# Minibinder replacements against the copper chaperone PCu(A)C

The target is the copper chaperone PCu(A)C from Pseudomonadota.

Target sequence: MFAAKPLFALGLALFTLPALADTVKVDHAWVRATAPGQDVAGAFMDLTADADMTLTAAESKAAKTVQLHTMSMDNGIMVMRQVKDIALPKGKMVRLQPGGLHVMLIGLNGQIKPGDKTAITLVVRAANGKEQKIAVEAEAHAAGGMTMKH

Starting binder sequence: QSEREEIKEEVLRFLEKIQKEMRREGGEEDERIIEELKEIFIQFFDGKDRYEVAKEIRKRLDVERVIRILQEHKGDYSEAYPQLIFFLQDLLDQ

A model of the two together, with the target as the first chain:
Amino acid sequence: MFAAKPLFALGLALFTLPALADTVKVDHAWVRATAPGQDVAGAFMDLTADADMTLTAAESKAAKTVQLHTMSMDNGIMVMRQVKDIALPKGKMVRLQPGGLHVMLIGLNGQIKPGDKTAITLVVRAANGKEQKIAVEAEAHAAGGMTMKH
Amino acid sequence: QSEREEIKEEVLRFLEKIQKEMRREGGEEDERIIEELKEIFIQFFDGKDRYEVAKEIRKRLDVERVIRILQEHKGDYSEAYPQLIFFLQDLLDQ
Repeated sequence: MFAAKPLFALGLALFTLPALADTVKVDHAWVRATAPGQDVAGAFMDLTADADMTLTAAESKAAKTVQLHTMSMDNGIMVMRQVKDIALPKGKMVRLQPGGLHVMLIGLNGQIKPGDKTAITLVVRAANGKEQKIAVEAEAHAAGGMTMKH
Repeated sequence: QSEREEIKEEVLRFLEKIQKEMRREGGEEDERIIEELKEIFIQFFDGKDRYEVAKEIRKRLDVERVIRILQEHKGDYSEAYPQLIFFLQDLLDQ
């Protein structure tokens, strides 16, 4: 009844070995470049969780406020709504993209120019209620475009 | 009422609020710019082709000036303001 230390030490070694916690893989993170004086920008990325998780918030020192939004298309018209969270079902890529779900940066500290890097922190929650923060670096792109001539 | 009709009403109400503020301040030139923006977006919400809407915007509006006006009059986190910025970017960049 008193050999707790050796068993506890062995148990600790097992806890420190590669039973990985829930993770979210972030791919293709980018932010739309802004016009001079524009203080709002969308950020986009691909998210793949290895367990059922929820994106509950985002943060960035580049903006006063960061929100999660959904966007739907109704006959070519975008309808944008703030959402409380975004579900990340296990093993399914969730795409944040123009015309869909996205991160909104509001009250930008300055213009975002193509090639600039914007740091974004994602706040995700596991099914057990544990939160973790995921650092993301989003590169600014000039928005994708049509062939322009006129 | 559909989501499209709801966003149309929110956007137009926001633009009309801006015009009211400009009438009080004597901003006649900027008020006309917002009136033109409003007319174009009514056609857009009513189903005008997005490529034709983009051509109208480029032809009739100084987009940098429009963005400045919207930013100066957005208030504290109006949902219509980010929506308008995204409409302008999406129309002009695509």

Nothing here rests on binding experiments: all structures and outcomes are predictions.

## Helix 1 and the polar rim

Q: The starting binder is the reference, meaning the best design so far. Its Glu3 hydrogen-bonds to target Ser72 and touches Val79, while its Gln71 and Ile85 rest on target Asp39 and Gln38, respectively. How does E3V+Q71E+I85E fare?

A: It ranks far worse, and no reliable complex emerges. Two new acids near target Asp39 may be unfavorable, but the three replacements cannot be judged separately.

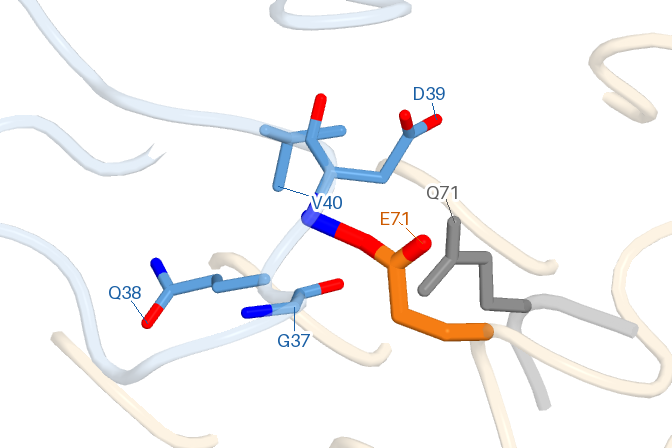
Q71E beside target Gly37, Gln38, Asp39 and Val40, with the old side chain gray, the new one orange and target residues blue. In every panel, a dashed line is a polar contact in that particular model; a bond that most other predictions lack is treated as absent in the text.

Q: Binder Ile7 lies against target Val79, binder Asp90 grazes target Arg32 and Met78, and binder Asp93 touches target Ala143. What does I7P+D90H+D93W do?

A: The combination is predicted to be harmful, and its placement on the target is uncertain. Proline lacks the backbone NH that a helix needs, so Pro7 is a plausible cause, though not an isolated one.

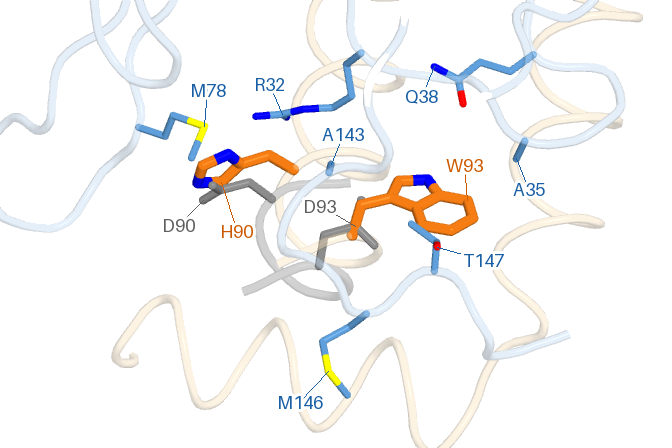
D93W and D90H with target Arg32, Met78 and Ala143.

Q: The candidate E3D+Q71E+D90E changes the binder's contacts with target Ser72 and Val79, with Asp39, and with Arg32 and Met78, in that order. Where does it rank?

A: It is about level with the reference, which stays. Binder Asp3 and Glu90 form salt bridges with target Arg81 and Arg32, respectively. However, binder Glu71 sits near the like charge of target Asp39, and binder Gln89 loses hydrogen bonds, so gains and losses may cancel. Evidently Glu71 can be tolerated in some combinations.

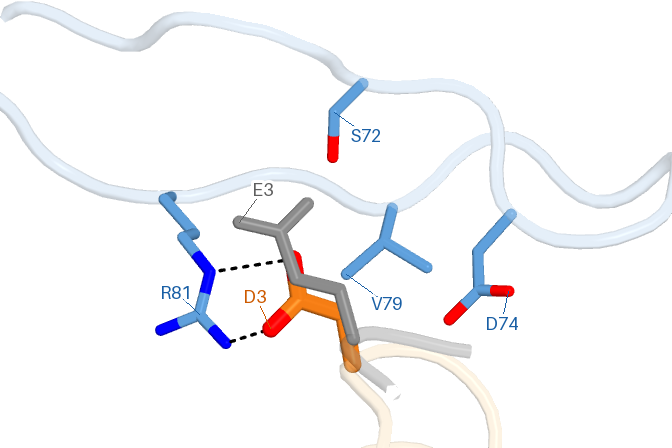
E3D among target Ser72, Asp74, Val79 and Arg81.

## Helix 5 and the start of helix 1

Q: Binder Phe86 sits among target Gly42, Met71, Met80, His102 and Met104. Binder Pro82 brushes target Val40, Met80 and Met104, and binder Asp93 meets target Ala143. What follows from P82Y+F86N+D93N?

A: This candidate ranks far worse and finds no dependable binding position. A small, polar asparagine probably suits this methionine-rich pocket poorly, and a tyrosine at 82 could crowd its edge.

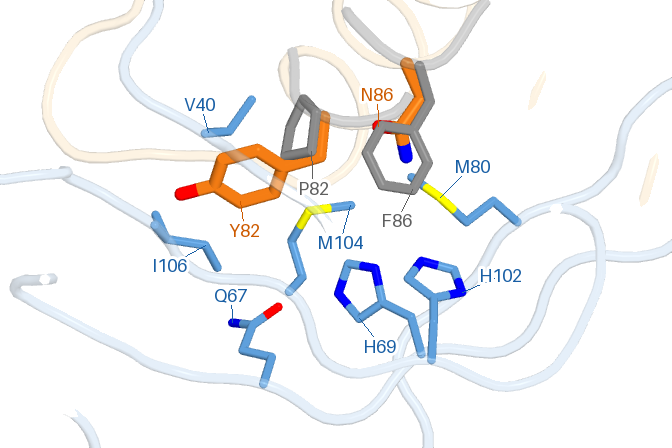
F86N and P82Y with target Val40, His69, Met80, His102 and Met104.

Q: Binder Gln89 leans on target Arg32 and hydrogen-bonds to target Gln38 and the Ala33 backbone. What is the effect of Q89E?

A: It is predicted to be harmless, without improving on the reference. Glu89 gains a salt bridge to target Arg32, touches Met146 and keeps the bond to Gln38. It loses the bond to Ala33, perhaps making this an even trade.

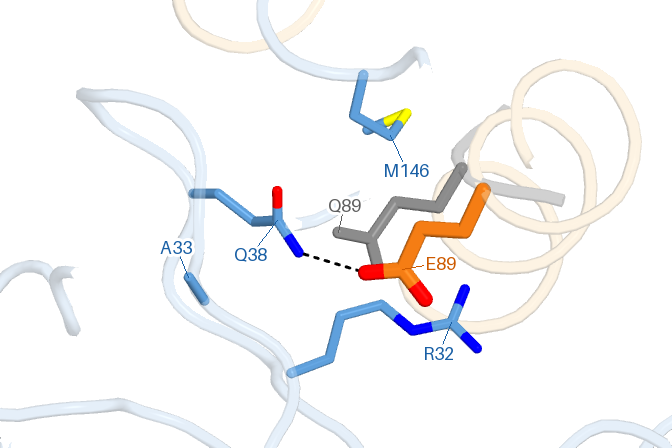
Q89E near target Arg32, Ala33, Gln38 and Met146.

Q: Binder Arg4 lies against target Asp74 and Ile77. What happens with R4A?

A: The ranking barely moves, and the reference stays. Ala4 still touches both target residues, and a backbone hydrogen bond links it to Asp74. The long, charged side chain seems dispensable here.

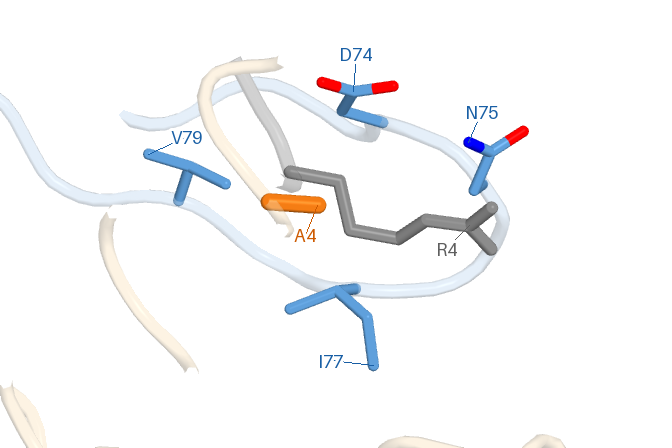
R4A beside target Asp74, Asn75, Ile77 and Val79.

Q: E3F puts an aromatic ring where binder Glu3 meets target Ser72 and Val79. How does it compare?

A: The replacement is predicted to be harmless but brings no gain, so it is not kept. Phe3 gives up both contacts and rests on target Arg81 instead, suggesting that the bond to Ser72 contributes little.

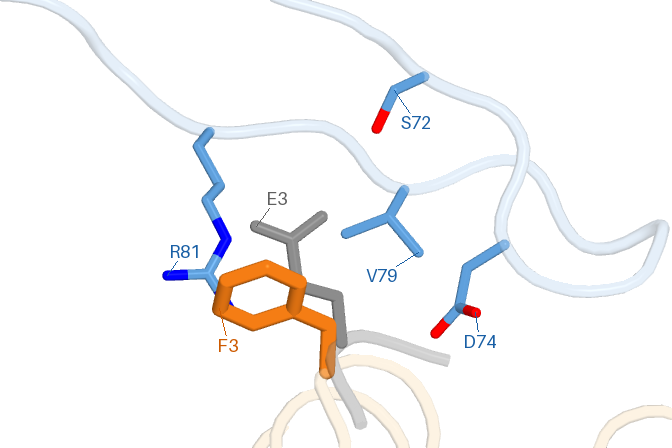
E3F with target Ser72, Asp74, Val79 and Arg81.

## The target's strand edge, pocket and Gly37 loop

Q: Binder Glu3 contacts target Ser72 and Val79, binder Tyr51 has no consistent partner on the target, and binder Phe87 covers target Ile77 and Met78. What about E3R+Y51W+F87Q?

A: It ranks better and becomes the reference. Binder Gln87 hydrogen-bonds to the backbone of target Gly76 and Met78 while still touching Met78. Binder Arg3 only skims the target, Trp51 makes no lasting contact, and Arg4 gains a salt bridge to target Asp74. An amide satisfying exposed backbone groups is an attractive explanation, but the gain belongs to the set.

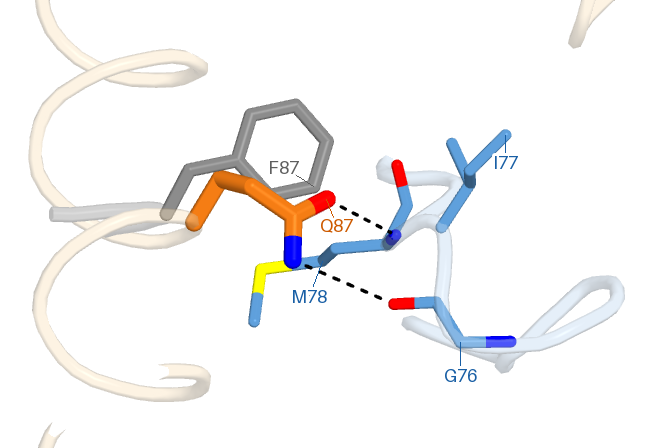
F87Q alongside target Gly76, Ile77 and Met78.

Q: Binder Phe86 now contacts target Val40, Ala41, Gly42, Met78, Met80 and Met104. Binder Asp90 touches target Met78, and binder Asp93 pairs with target Arg32. How does F86Y+D90A+D93S rank?

A: It ranks far worse, with no trustworthy arrangement of the two chains. Tyrosine may force a hydroxyl into a nonpolar pocket, and two acids near target Arg32 disappear. Either could matter.

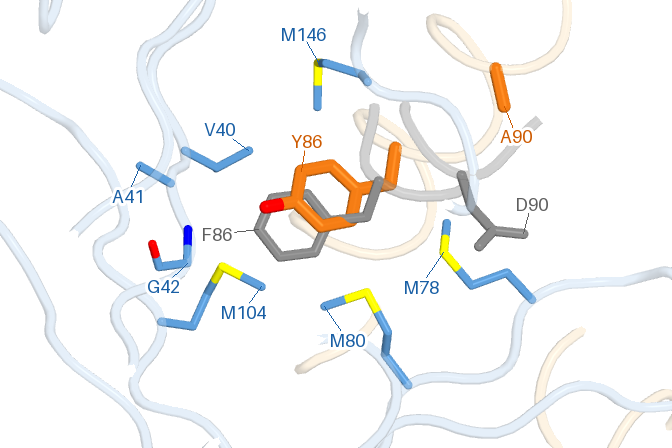
F86Y and D90A with target Val40, Gly42, Met78, Met80 and Met104.

Q: Binder Ile67, in helix 4, rests on target Gln38. What does I67L do?

A: It is predicted to be helpful and joins the reference. Leu67 settles against target Gly37, as does binder Arg68, while binder Pro82 shifts from target Met104 to Ile106. Leucine branches farther from the backbone and favors helices, which may let helix 4 sit more snugly against this loop.

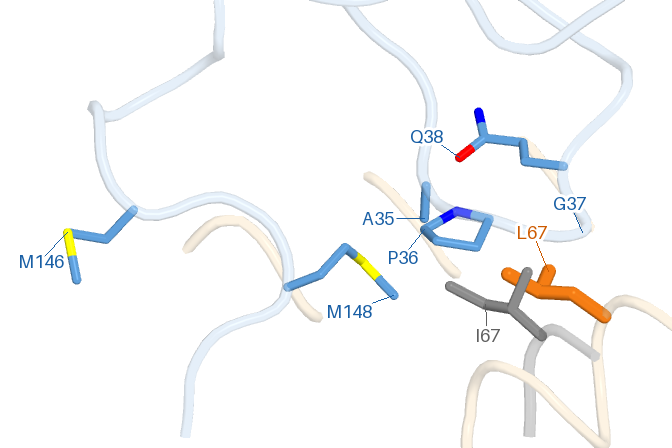
I67L beside target Pro36, Gly37 and Gln38.

Q: Binder Ile85 lies across target Gln38 and Val40. How does I85N fare?

A: This single replacement ranks far worse. Asn85 keeps only the contact with target Val40, and binder Arg68 loses target Gly37. The position probably needs a nonpolar side chain to fill the space beside the loop, which also fits the poor showing of the candidate carrying I85E.

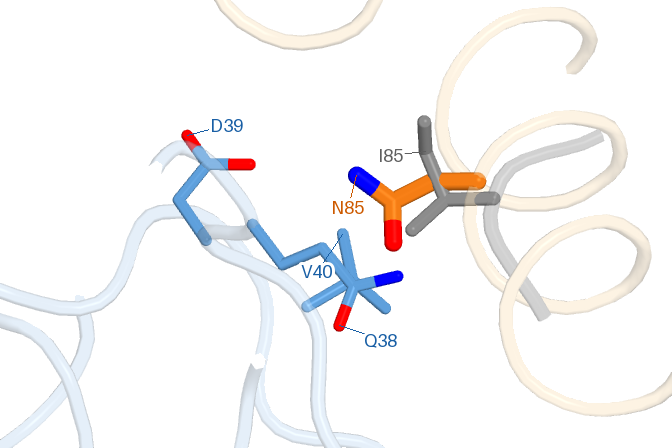
I85N with target Gln38, Asp39 and Val40.

## Helix 5 and the binder's tail

Q: Binder Arg3 touches target Val79, binder Arg58 grazes target Lys149, and binder Leu92 has no regular contact. What is the outcome of R3Q+R58Q+L92F?

A: The set is predicted to be harmful. Binder Gln3 stays on target Val79, Gln58 reaches target Met148, and Phe92 lies on target Gly145 and Met146, with a backbone hydrogen bond to Gly145. Binder Glu6 and Glu10 also pair with target Arg81. Yet binder Leu67 and Arg68 leave target Gly37, and binder Pro82 leaves target Ile106. The added peripheral contacts may be worth less than the lost packing.

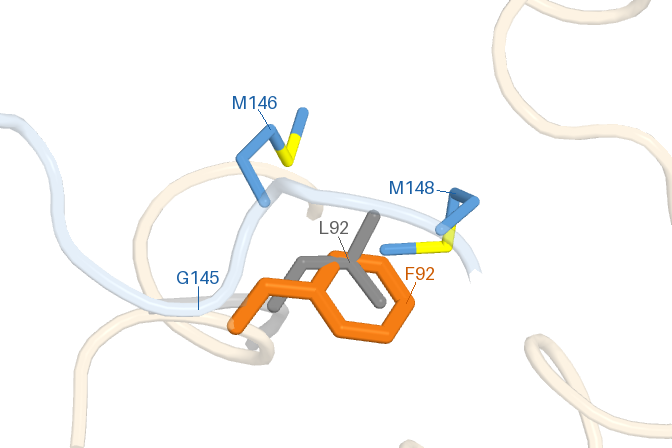
L92F near target Gly145, Met146 and Met148.

Q: Binder Asp90 touches target Met78. What does lengthening it with D90E achieve?

A: It is predicted to be harmless and no more, so the reference stands. Glu90 keeps target Met78 and forms a salt bridge with Arg32, while binder Gln83 stops packing against target Met80. An exposed ion pair competes with water, which may explain why it adds so little.

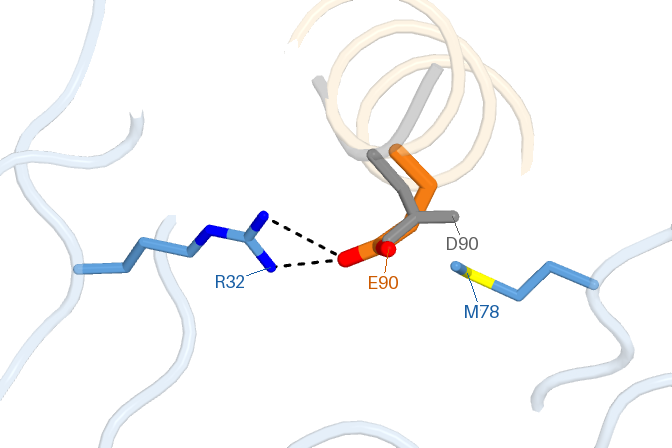
D90E with target Arg32 and Met78.

Q: In the reference, binder Phe86 contacts target Gly42, Met78, Met80 and Met104. How does F86M compare?

A: It ranks better and is carried forward. Met86 keeps all three target methionines and exchanges Gly42 for Val40. A flexible, nonpolar chain can probably mold itself to this pocket better than a rigid ring. The more polar asparagine and tyrosine both appeared in much poorer candidates, although never alone.

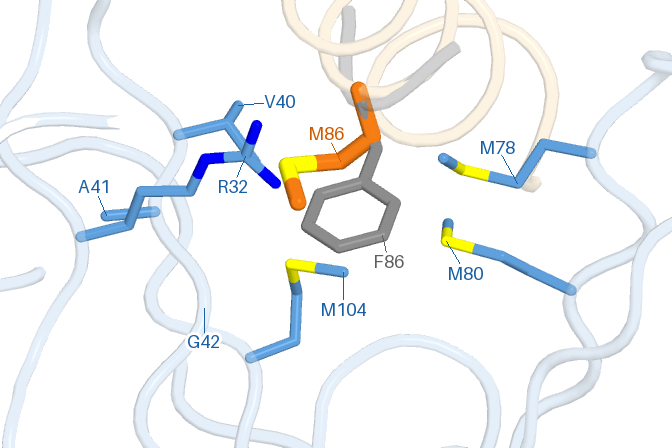
F86M among target Val40, Gly42, Met78, Met80 and Met104.

Q: Binder Gln71 hydrogen-bonds to target Asp39, binder Gln89 engages target Arg32, Ala33 and Gln38, and binder Gln94 has no stable contact. What comes of Q71A+Q89E+Q94L?

A: Together they are predicted to be helpful, and all three enter the reference. Binder Ala71 touches target Asp39 without the hydrogen bond, and binder Glu89 forms a salt bridge with target Arg32 while keeping its bond to Gln38. Binder Leu94 covers target Ala35 and makes a backbone hydrogen bond to Arg32, perhaps fastening the tail. Q89E alone made no difference in an earlier reference, so the salt bridge may not be the source of the gain.

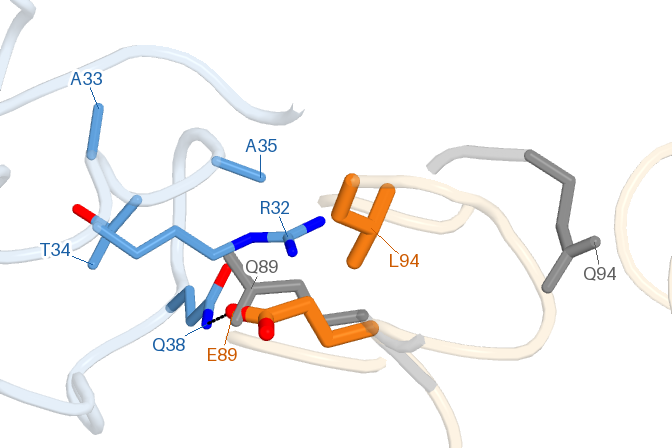
Q89E and Q94L with target Arg32, Ala33, Ala35 and Gln38.

## Helices 1 and 2 along the target's strand

Q: Binder Phe45, in helix 2, presses on target Ile77. What is the effect of F45W?

A: The candidate ranks far worse. Trp45 still touches target Ile77, so the contacts do not explain the drop. The larger ring might disturb the binder's own helix packing.

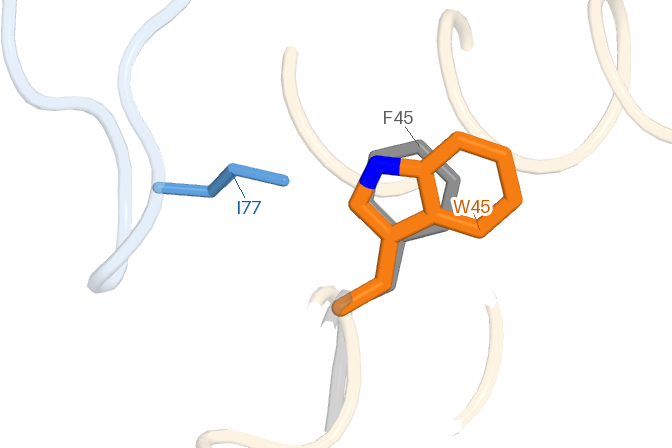
F45W beside target Ile77, with the old binder superimposed on the new pose.

Q: Binder Glu6 has no persistent target contact in the reference. How does E6D rank?

A: It ranks about the same and is not adopted. Asp6 likewise has no regular partner, so shortening this acid probably leaves the interface as it was.

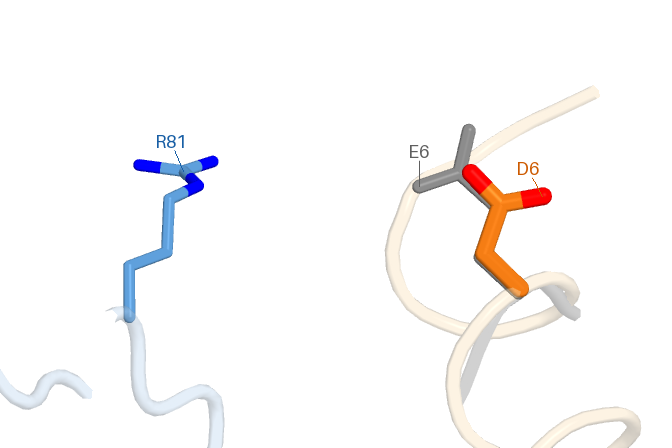
E6D with target Arg81.

## What the target wants from a binder

The best design carries E3R+Y51W+I67L+Q71A+F86M+F87Q+Q89E+Q94L. It ranks far better than the start, and its interface is predicted with confidence.

Final binder sequence: QSRREEIKEEVLRFLEKIQKEMRREGGEEDERIIEELKEIFIQFFDGKDRWEVAKEIRKRLDVERVLRILAEHKGDYSEAYPQLIMQLEDLLDL

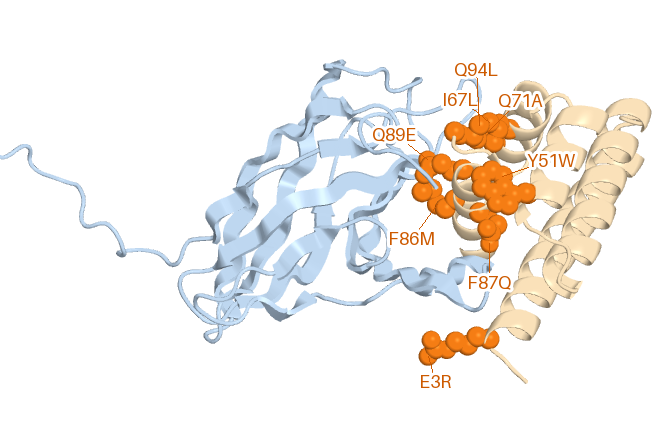
The final complex, with the target pale blue, the binder pale orange and side chains that differ from the start as orange spheres.

The predictions favor an interface centered on binder helix 5. Position 86 suits a flexible, nonpolar methionine against target Met78, Met80 and Met104, and position 85 does best with its isoleucine over target Gln38 and Val40. Binder Gln83 and Gln87 supply hydrogen bonds to the exposed target backbone at Met78 and Met80, though neither is tested alone.

On one flank, leucine is favored at binder position 67 against the target's Gly37 loop, while binder Lys74 and Tyr81, both untested, hold target Asp39. On the other, binder Ile7, Phe44 and Phe45 give nonpolar cover to target Ile77. Binder Glu89 and Leu94 meet target Arg32, and are favored as a set with Ala71. Binder positions 3, 4 and 6 appear tolerant.

The predictions argue most clearly against asparagine at binder position 85 and tryptophan at 45. With less certainty, because the evidence comes from combinations, they disfavor polar groups at 86, an acid at 85 and proline at 7. Extra salt bridges at the rim bring no predicted gain by themselves, and contacts with the target's tail do not appear worth losing the packing at its Gly37 loop.